# Tuning a nanobody against an SbsA Ig-like protein

The target is an SbsA Ig-like domain-containing protein from Flavobacterium, possibly a single domain of it. The binding site spans several strands and their neighbouring loops, mixing hydrophobic side chains with acidic and basic ones.

Target sequence: MKKITLDPSIAAVVDIENIAHNERVVINFTSDANWVGDFAFKVYNSEKKNSEIVVVNALIVQDNQMTLTLEPAPQNIPDGTKYYEISSVSTKRLLFKGSLKINR

The binder is a 119-residue nanobody that starts as: QVQLVESGGGLVQAGGTLKLSCAASGSDLPFLQMAWYRQAPGKQRELVASIFRSGSTYYADSVKGRFTISKDNAENTLYLRMNSLKPEDTAVYYCKAILILDDEVYPYWGQGTQVTVSS

Modelled complex:
Amino acid sequence: MKKITLDPSIAAVVDIENIAHNERVVINFTSDANWVGDFAFKVYNSEKKNSEIVVVNALIVQDNQMTLTLEPAPQNIPDGTKYYEISSVSTKRLLFKGSLKINR
Amino acid sequence: QVQLVESGGGLVQAGGTLKLSCAASGSDLPFLQMAWYRQAPGKQRELVASIFRSGSTYYADSVKGRFTISKDNAENTLYLRMNSLKPEDTAVYYCKAILILDDEVYPYWGQGTQVTVSS
Repeated sequence: MKKITLDPSIAAVVDIENIAHNERVVINFTSDANWVGDFAFKVYNSEKKNSEIVVVNALIVQDNQMTLTLEPAPQNIPDGTKYYEISSVSTKRLLFKGSLKINR
Repeated sequence: QVQLVESGGGLVQAGGTLKLSCAASGSDLPFLQMAWYRQAPGKQRELVASIFRSGSTYYADSVKGRFTISKDNAENTLYLRMNSLKPEDTAVYYCKAILILDDEVYPYWGQGTQVTVSS
């Protein structure tokens, strides 16, 4: 289990790697407090601010657990290195970001 | 603006079956995800089941094997078939839809339908 202390002013960097193109991966983000509201998962071609968004999805929230389900093939996430962000839908606060690496 | 209308709730004996429906207003809605939540008196609203645009599903541990979520894309209707109902399943059940428009995410909720399971 990996523990990360969230700074309210800075998104946590969590790299997601070694995901196979045809794999289904479930990632849980567990907090000491309940997650409030809805959260968006966005995938970008590069780290640059103006990068093209290639995928948008939503996370499942239950109490203090926020769940990202990754299925690169049916979700049209390209192979190779991409970058992701998880943000609050209502406040736009960026909570998590990092690389997203999908293997062929 | 999307409206969600739940139906199919009611009173049922323990061990019984119910099928909930959630009709979404509009045509060609760009659904990212739809879900069923429930809220029992005095408790927080909890996720029951979800279905993604890809067709993948998620179920809370408390309902796995008993509940089935499905979606009719032609009718824009979300379903929850509930088998082997228990008194602990008593709650108001809410439909939720998450849409994507211009790369932004928009959540919508229904008004809820009551499910009561008697022992």

Residues are numbered sequentially along each chain, not by an antibody scheme. All structures and outcomes here are computed, not measured. Each trial mutates the binder and is compared with the parent sequence, the best design up to that point.

## Trial 1

Does D103P improve predicted affinity for the target?

No, it drops sharply. In the parent sequence, Asp103 of CDR3 rests against the target's Ile53 and hydrogen-bonds to Lys42 through its backbone. With proline, no reliable binding pose emerges. Proline restricts the backbone and lacks an amide hydrogen, either of which could upset that bond.

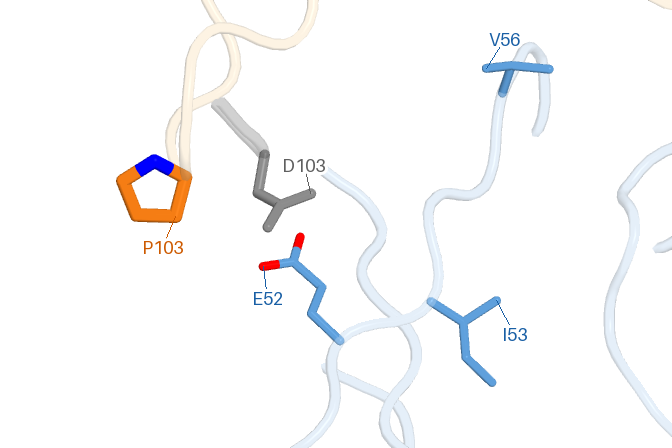
D103P beside the target's Glu52, Ile53 and Val56, with the old side chain gray, the new one orange and target residues blue. The close-ups each come from a single predicted structure, whose polar contacts are dashed; the discussion ignores those that don't recur across predictions.

## Trial 2

Is S54I/E104W/P107N predicted to give a stronger binder, a weaker one or no change?

A far weaker one. The mutations remove the hydrogen bond from CDR2's Ser54 to the target's Glu71, the salt bridges from CDR3's Glu104 to Lys42 and Lys92, and Pro107's packing against Asp38. The model cannot place the variant with confidence, and no single mutation can be blamed.

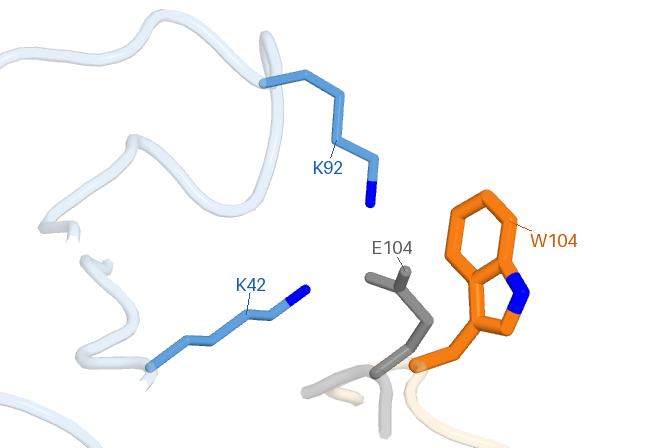
E104W near the target's Lys42 and Lys92, with the variant laid onto the parent's pose.

## Trial 3

Relative to the parent sequence, is D103Q modelled as tighter or looser?

Neither; it is about the same. Gln103 keeps the backbone bond to the target's Lys42 and the contact with Ile53, and adds a hydrogen bond to Ile53's backbone. This position seems to need its backbone arrangement more than its negative charge. The parent sequence keeps Asp103.

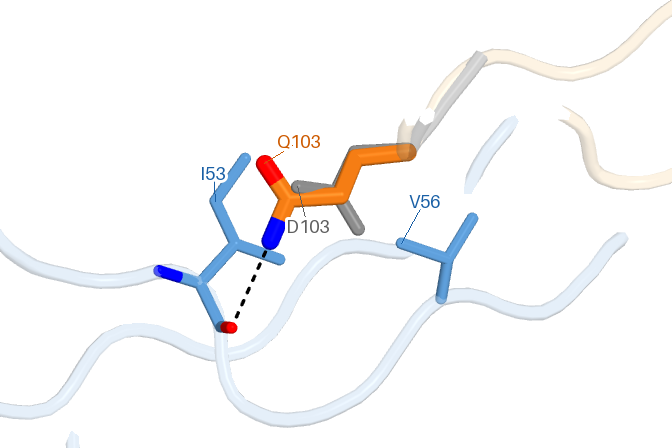
D103Q with the target's Ile53 and Val56.

## Trial 4

Would the binder be expected to bind better or worse after Y58D?

Better. Tyr58 in CDR2 lies against the target's Ile60, whereas Asp58 forms a salt bridge with Arg24. The binder's Ser56 also gains a hydrogen bond to Arg24, and its Gln33 gains one to the backbone of Ala58. Contact with the target's Val56 passes from Leu32 to Asp103.

Pairing with the arginine is probably worth more than the ring's packing, especially as the binder's Leu47 and Phe52 still cover Ile60. Y58D joins the parent sequence.

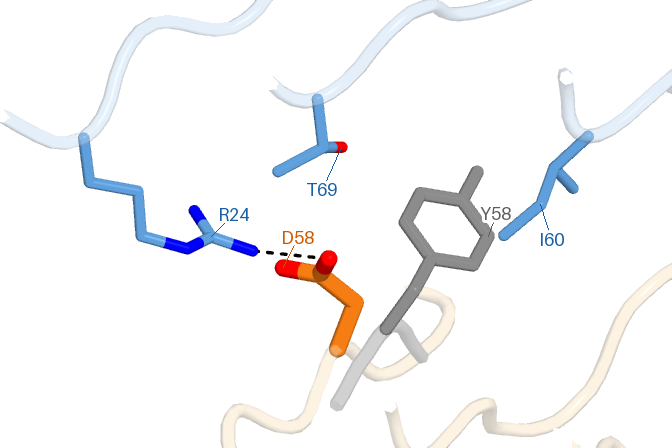
Y58D among the target's Arg24, Ile60 and Thr69.

## Trial 5

How does S56V/I100N/V105A bind in the model, compared with the parent sequence?

Much more weakly. In CDR2, valine cannot replace Ser56's hydroxyl bonds to the target's Arg24 and Glu71. In CDR3, polar asparagine replaces Ile100 against Val56, and alanine shortens Val105 against Ala40 and Val89. Any of these could explain why no dependable pose remains.

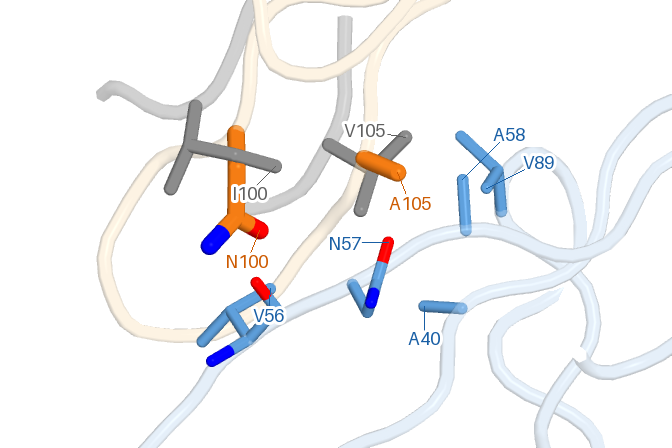
V105A and I100N laid onto the parent's pose, near the target's Ala40, Val56, Asn57, Ala58 and Val89.

## Trial 6

Does E104Y raise the computed affinity?

No, it falls a long way. Glu104 pairs with the target's Lys42 and Lys92, while Tyr104 makes no lasting contact. The binder's Gln33 gains packing against Ile60, but two lysines close together apparently call for a negative charge that tyrosine cannot supply.

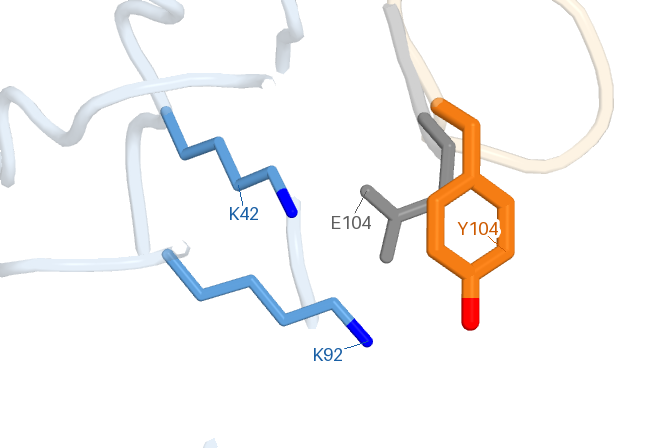
E104Y with the target's Lys42 and Lys92.

## Trial 7

Where does K96R fall in the predictions: stronger, weaker or unchanged?

Weaker. Arg96 in CDR3 preserves the salt bridge that lysine makes with the target's Asp38. Nearby, the binder's Gln33 loses its hydrogen bond to the Ala58 backbone and gains contact with Ile60. The bulkier arginine may disturb its neighbours even though the charge matches.

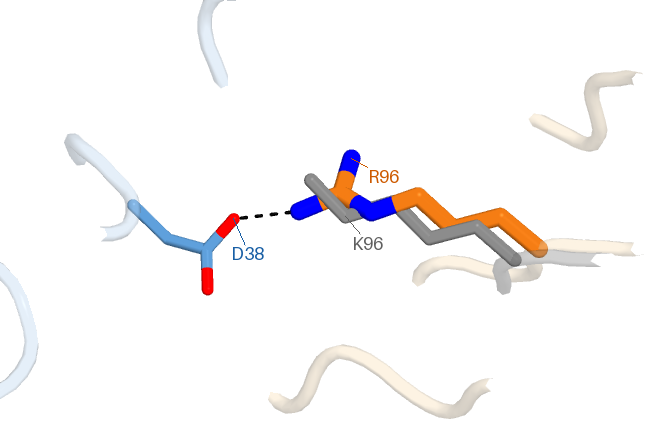
K96R and the target's Asp38.

## Trial 8

Is S56T/D103E/P107N a tighter or looser binder in the model?

Far looser. Thr56 retains the hydroxyl that serves the target's Arg24 and Glu71 but adds a methyl group. Glu103 lengthens the side chain beside Ile53 and Val56, and Asn107 removes the proline ring from Asp38. No convincing pose results. P107N also features in trial 2, which makes it a suspect, but neither trial isolates it.

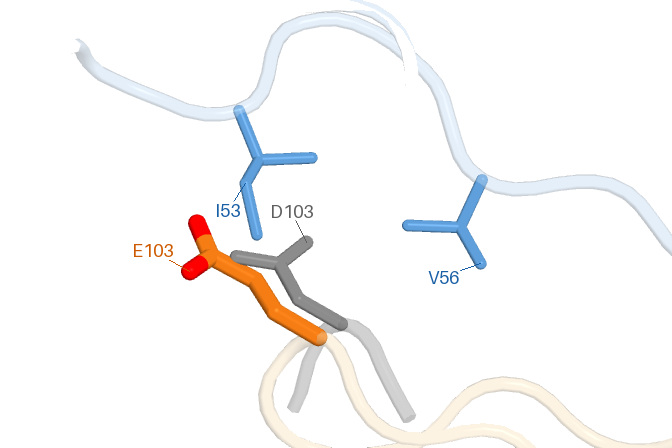
D103E beside the target's Ile53 and Val56.

## Trial 9

Should we expect better or worse binding after I100V?

Better. Both isoleucine and valine at this CDR3 position pack against the target's Val56, so the contacts do not explain the gain. Valine, one carbon smaller, may simply fit more comfortably. I100V is carried forward.

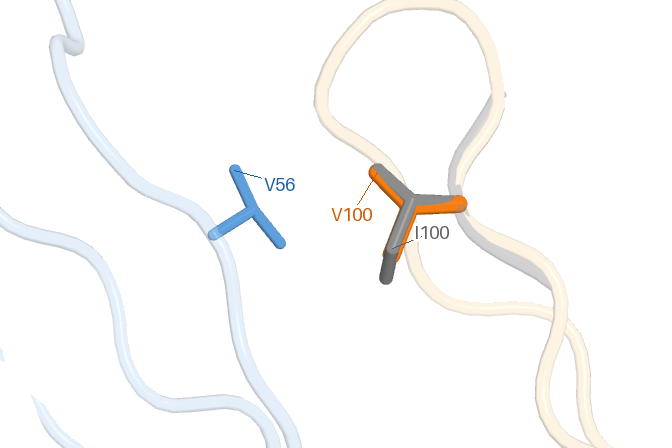
I100V against the target's Val56.

## Trial 10

How does predicted binding of V105N compare with the parent sequence?

It is much weaker. Val105 sits against the target's Ala40 and Val89, and with asparagine the model finds no trustworthy pose. Asparagine is similar in size, but this nonpolar patch probably leaves its amide without hydrogen-bond partners.

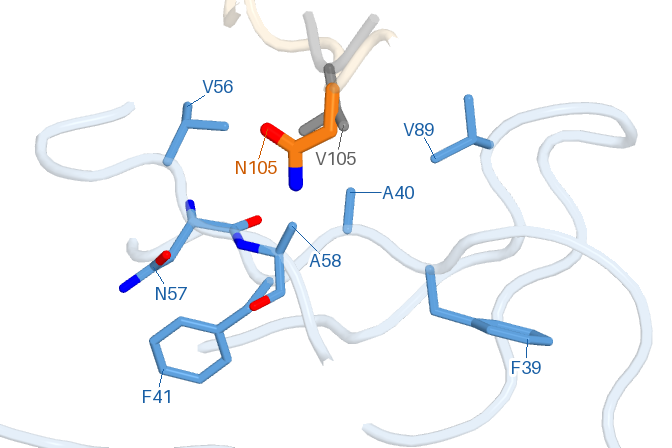
V105N laid onto the parent's pose, with target residues including Ala40, Ala58 and Val89.

## Trial 11

Is predicted affinity improved by E104L?

No, it drops. Leu104 only grazes the target's Lys42, and both salt bridges disappear. Across the interface, CDR2 loses Phe52's contact with Ile60 and Ser54's bond to Glu71. As with tyrosine, the missing charge is the likely cause, and its loss may shift the whole binder.

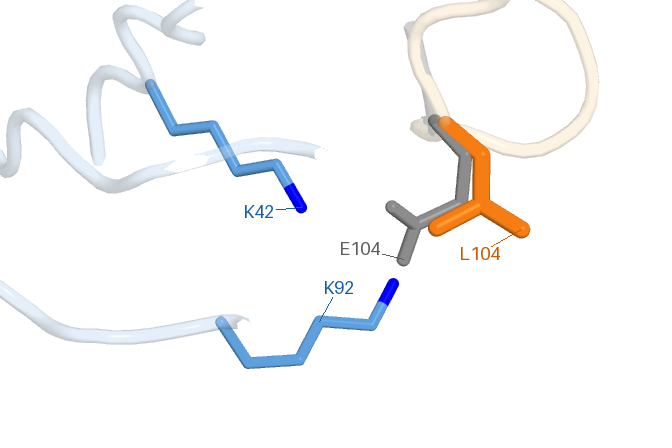
E104L near the target's Lys42 and Lys92.

## Trial 12

Does L32N/R53P/D102N come out as a stronger, weaker or unchanged binder in the model?

Stronger. Leu32 in CDR1 merely packs against the target's Asn57, while Asn32 hydrogen-bonds to it. The binder's Gln33 gains packing on Ala58, and its Ser56 on Arg24. Binder positions 53 in CDR2 and 102 in CDR3 make no sustained target contact before or after, though they could affect loop shape. This trial cannot apportion the credit, and all three mutations enter the parent sequence.

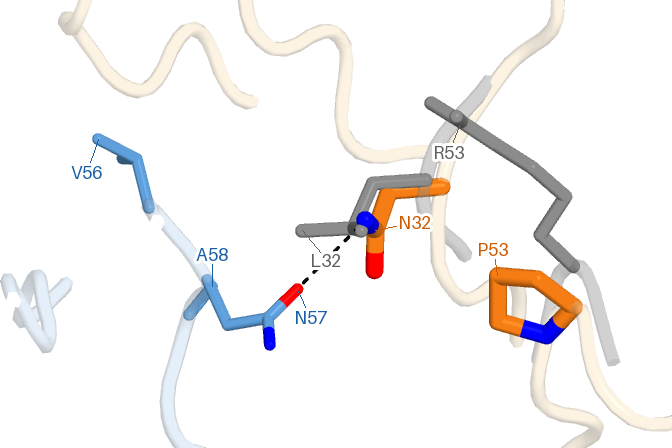
L32N and R53P, with the target's Val56, Asn57 and Ala58.

## Trial 13

Is V105A predicted to bind more tightly or more loosely than the parent sequence?

Much more loosely. Alanine is nonpolar but lacks the two methyl groups with which valine meets the target's Ala40 and Val89, and the pose becomes uncertain. The patch seems to need filling as well as a hydrophobic partner. This mutation alone might account for trial 5.

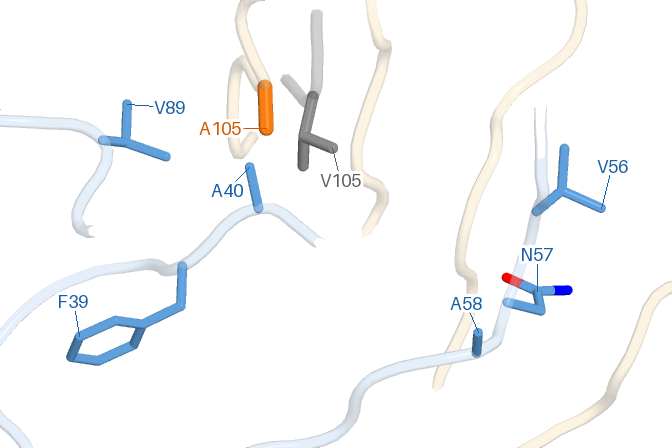
V105A amid target residues including Ala40, Ala58 and Val89.

## Trial 14

Would P107H make the modelled binding better or worse?

Far worse. His107 still touches the target's Asp38, as proline does. However, the binder's Asn32 loses its bond to Asn57, and its Gln33 loses both its bond and its packing with Ala58. Proline may hold CDR3 in a compact shape that lets CDR1 settle against the target.

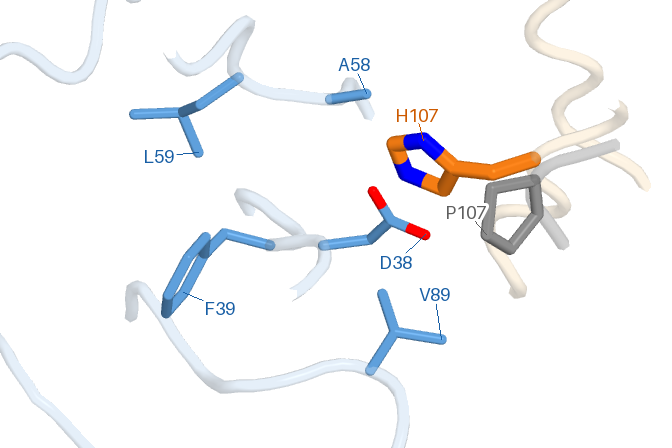
P107H with target residues including Asp38, Ala58 and Leu59.

## Trial 15

How is V100M expected to bind, next to the parent sequence?

More weakly. Met100 reaches beyond the target's Val56 to Asn57 and Ala58, but the binder loses Asn32's bond to Asn57 and Gln33's contact with Ile60. The longer chain probably intrudes on space that CDR1 uses, consistent with valine also outperforming isoleucine.

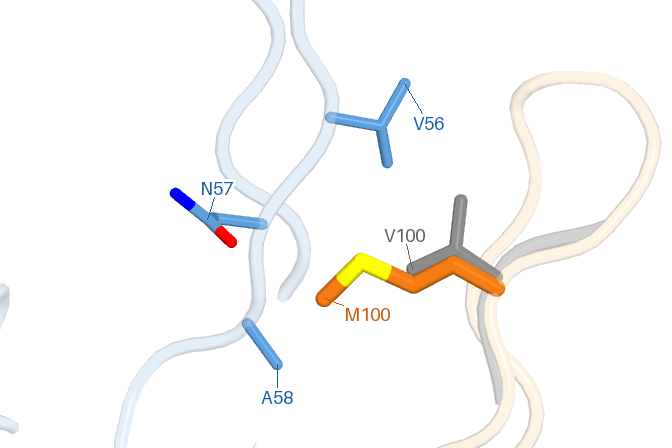
V100M alongside the target's Val56, Asn57 and Ala58.

## Trial 16

Does V105D bring a gain in computed affinity?

No, a large loss. Aspartate puts a charge where valine meets the target's Ala40 and Val89, and no credible pose is found. Burying a carboxylate there is likely costly, and the nearby target Asp38 could repel it.

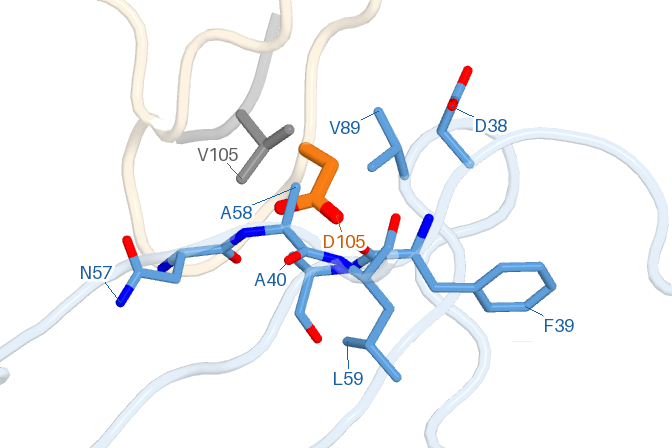
V105D laid onto the parent's pose, with target residues including Asp38, Ala40 and Val89.

## Trial 17

Is N32H modelled as stronger, weaker or no different?

Weaker. His32 keeps the hydrogen bond to the target's Asn57 and adds packing against it, so the contacts offer no clear reason. The ring may be a poorer fit than the small amide.

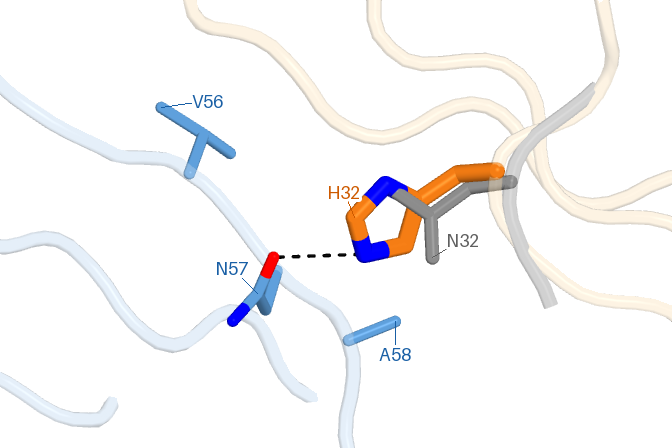
N32H beside the target's Val56, Asn57 and Ala58.

## Trial 18

Against the parent sequence, does N32L tighten or loosen predicted binding?

It loosens it. The restored leucine cannot hydrogen-bond to the target's Asn57 and holds no stable contact, while the binder's Gln33 loses its grip on Ala58 and Ile60. Because Pro53 and Asn102 remain in the binder, this reversal isolates a benefit from Asn32, which may help position its neighbour.

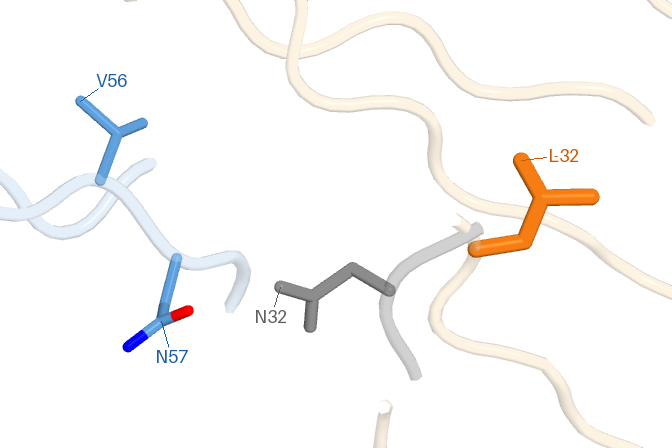
N32L near the target's Val56 and Asn57.

## Trial 19

Is binding expected to be better or worse after T57Y?

Neither; it should be similar. Threonine and tyrosine at this CDR2 position both only brush the target's Arg24, so the side chain probably points mostly away from the interface. Thr57 stays.

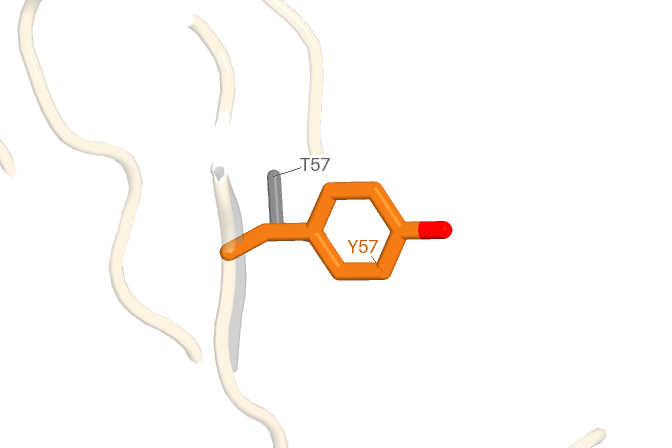
T57Y, with no target residue close enough to be drawn.

## What does this target want from a binder?

The best design comes from trial 12 and carries L32N/R53P/Y58D/I100V/D102N. It has a confidently modelled interface and is predicted to bind far better than the start.

Final sequence: QVQLVESGGGLVQAGGTLKLSCAASGSDLPFNQMAWYRQAPGKQRELVASIFPSGSTDYADSVKGRFTISKDNAENTLYLRMNSLKPEDTAVYYCKAILVLNDEVYPYWGQGTQVTVSS

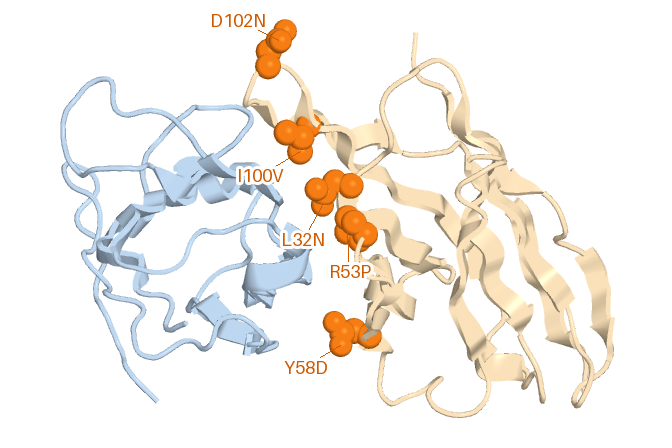
The final complex, with the target pale blue, the binder pale orange and side chains that differ from the start as orange spheres.

The predictions favor matched charges: binder Glu104 with the target's Lys42 and Lys92, Asp58 with Arg24, and Lys96, in preference to arginine, with Asp38. They also favor compact nonpolar residues in CDR3, namely Val105 on the target's Ala40 and Val89, Val100 on Val56, and Pro107 by Asp38. In CDR1, Asn32 is the preferred partner for the target's Asn57, and several setbacks coincide with the neighbouring Gln33 losing its bond to the Ala58 backbone.

The binder's Ser54 and Ser56 hydrogen-bond to the target's Glu71, Leu47 and Phe52 cover Ile60, Ile98 meets Ala58, and Tyr37 and Leu47 bond to Val61 and Gln62. None of these is mutated alone, so their individual worth is unknown. Binder position 57 tolerates tyrosine, and 103 tolerates glutamine.

The predictions argue against proline at binder position 103, uncharged replacements at 104, smaller or polar residues at 105, and added bulk at 32, 96, 100 or 107. Extra contacts at one position count for little when they cost a neighbour its hydrogen bond.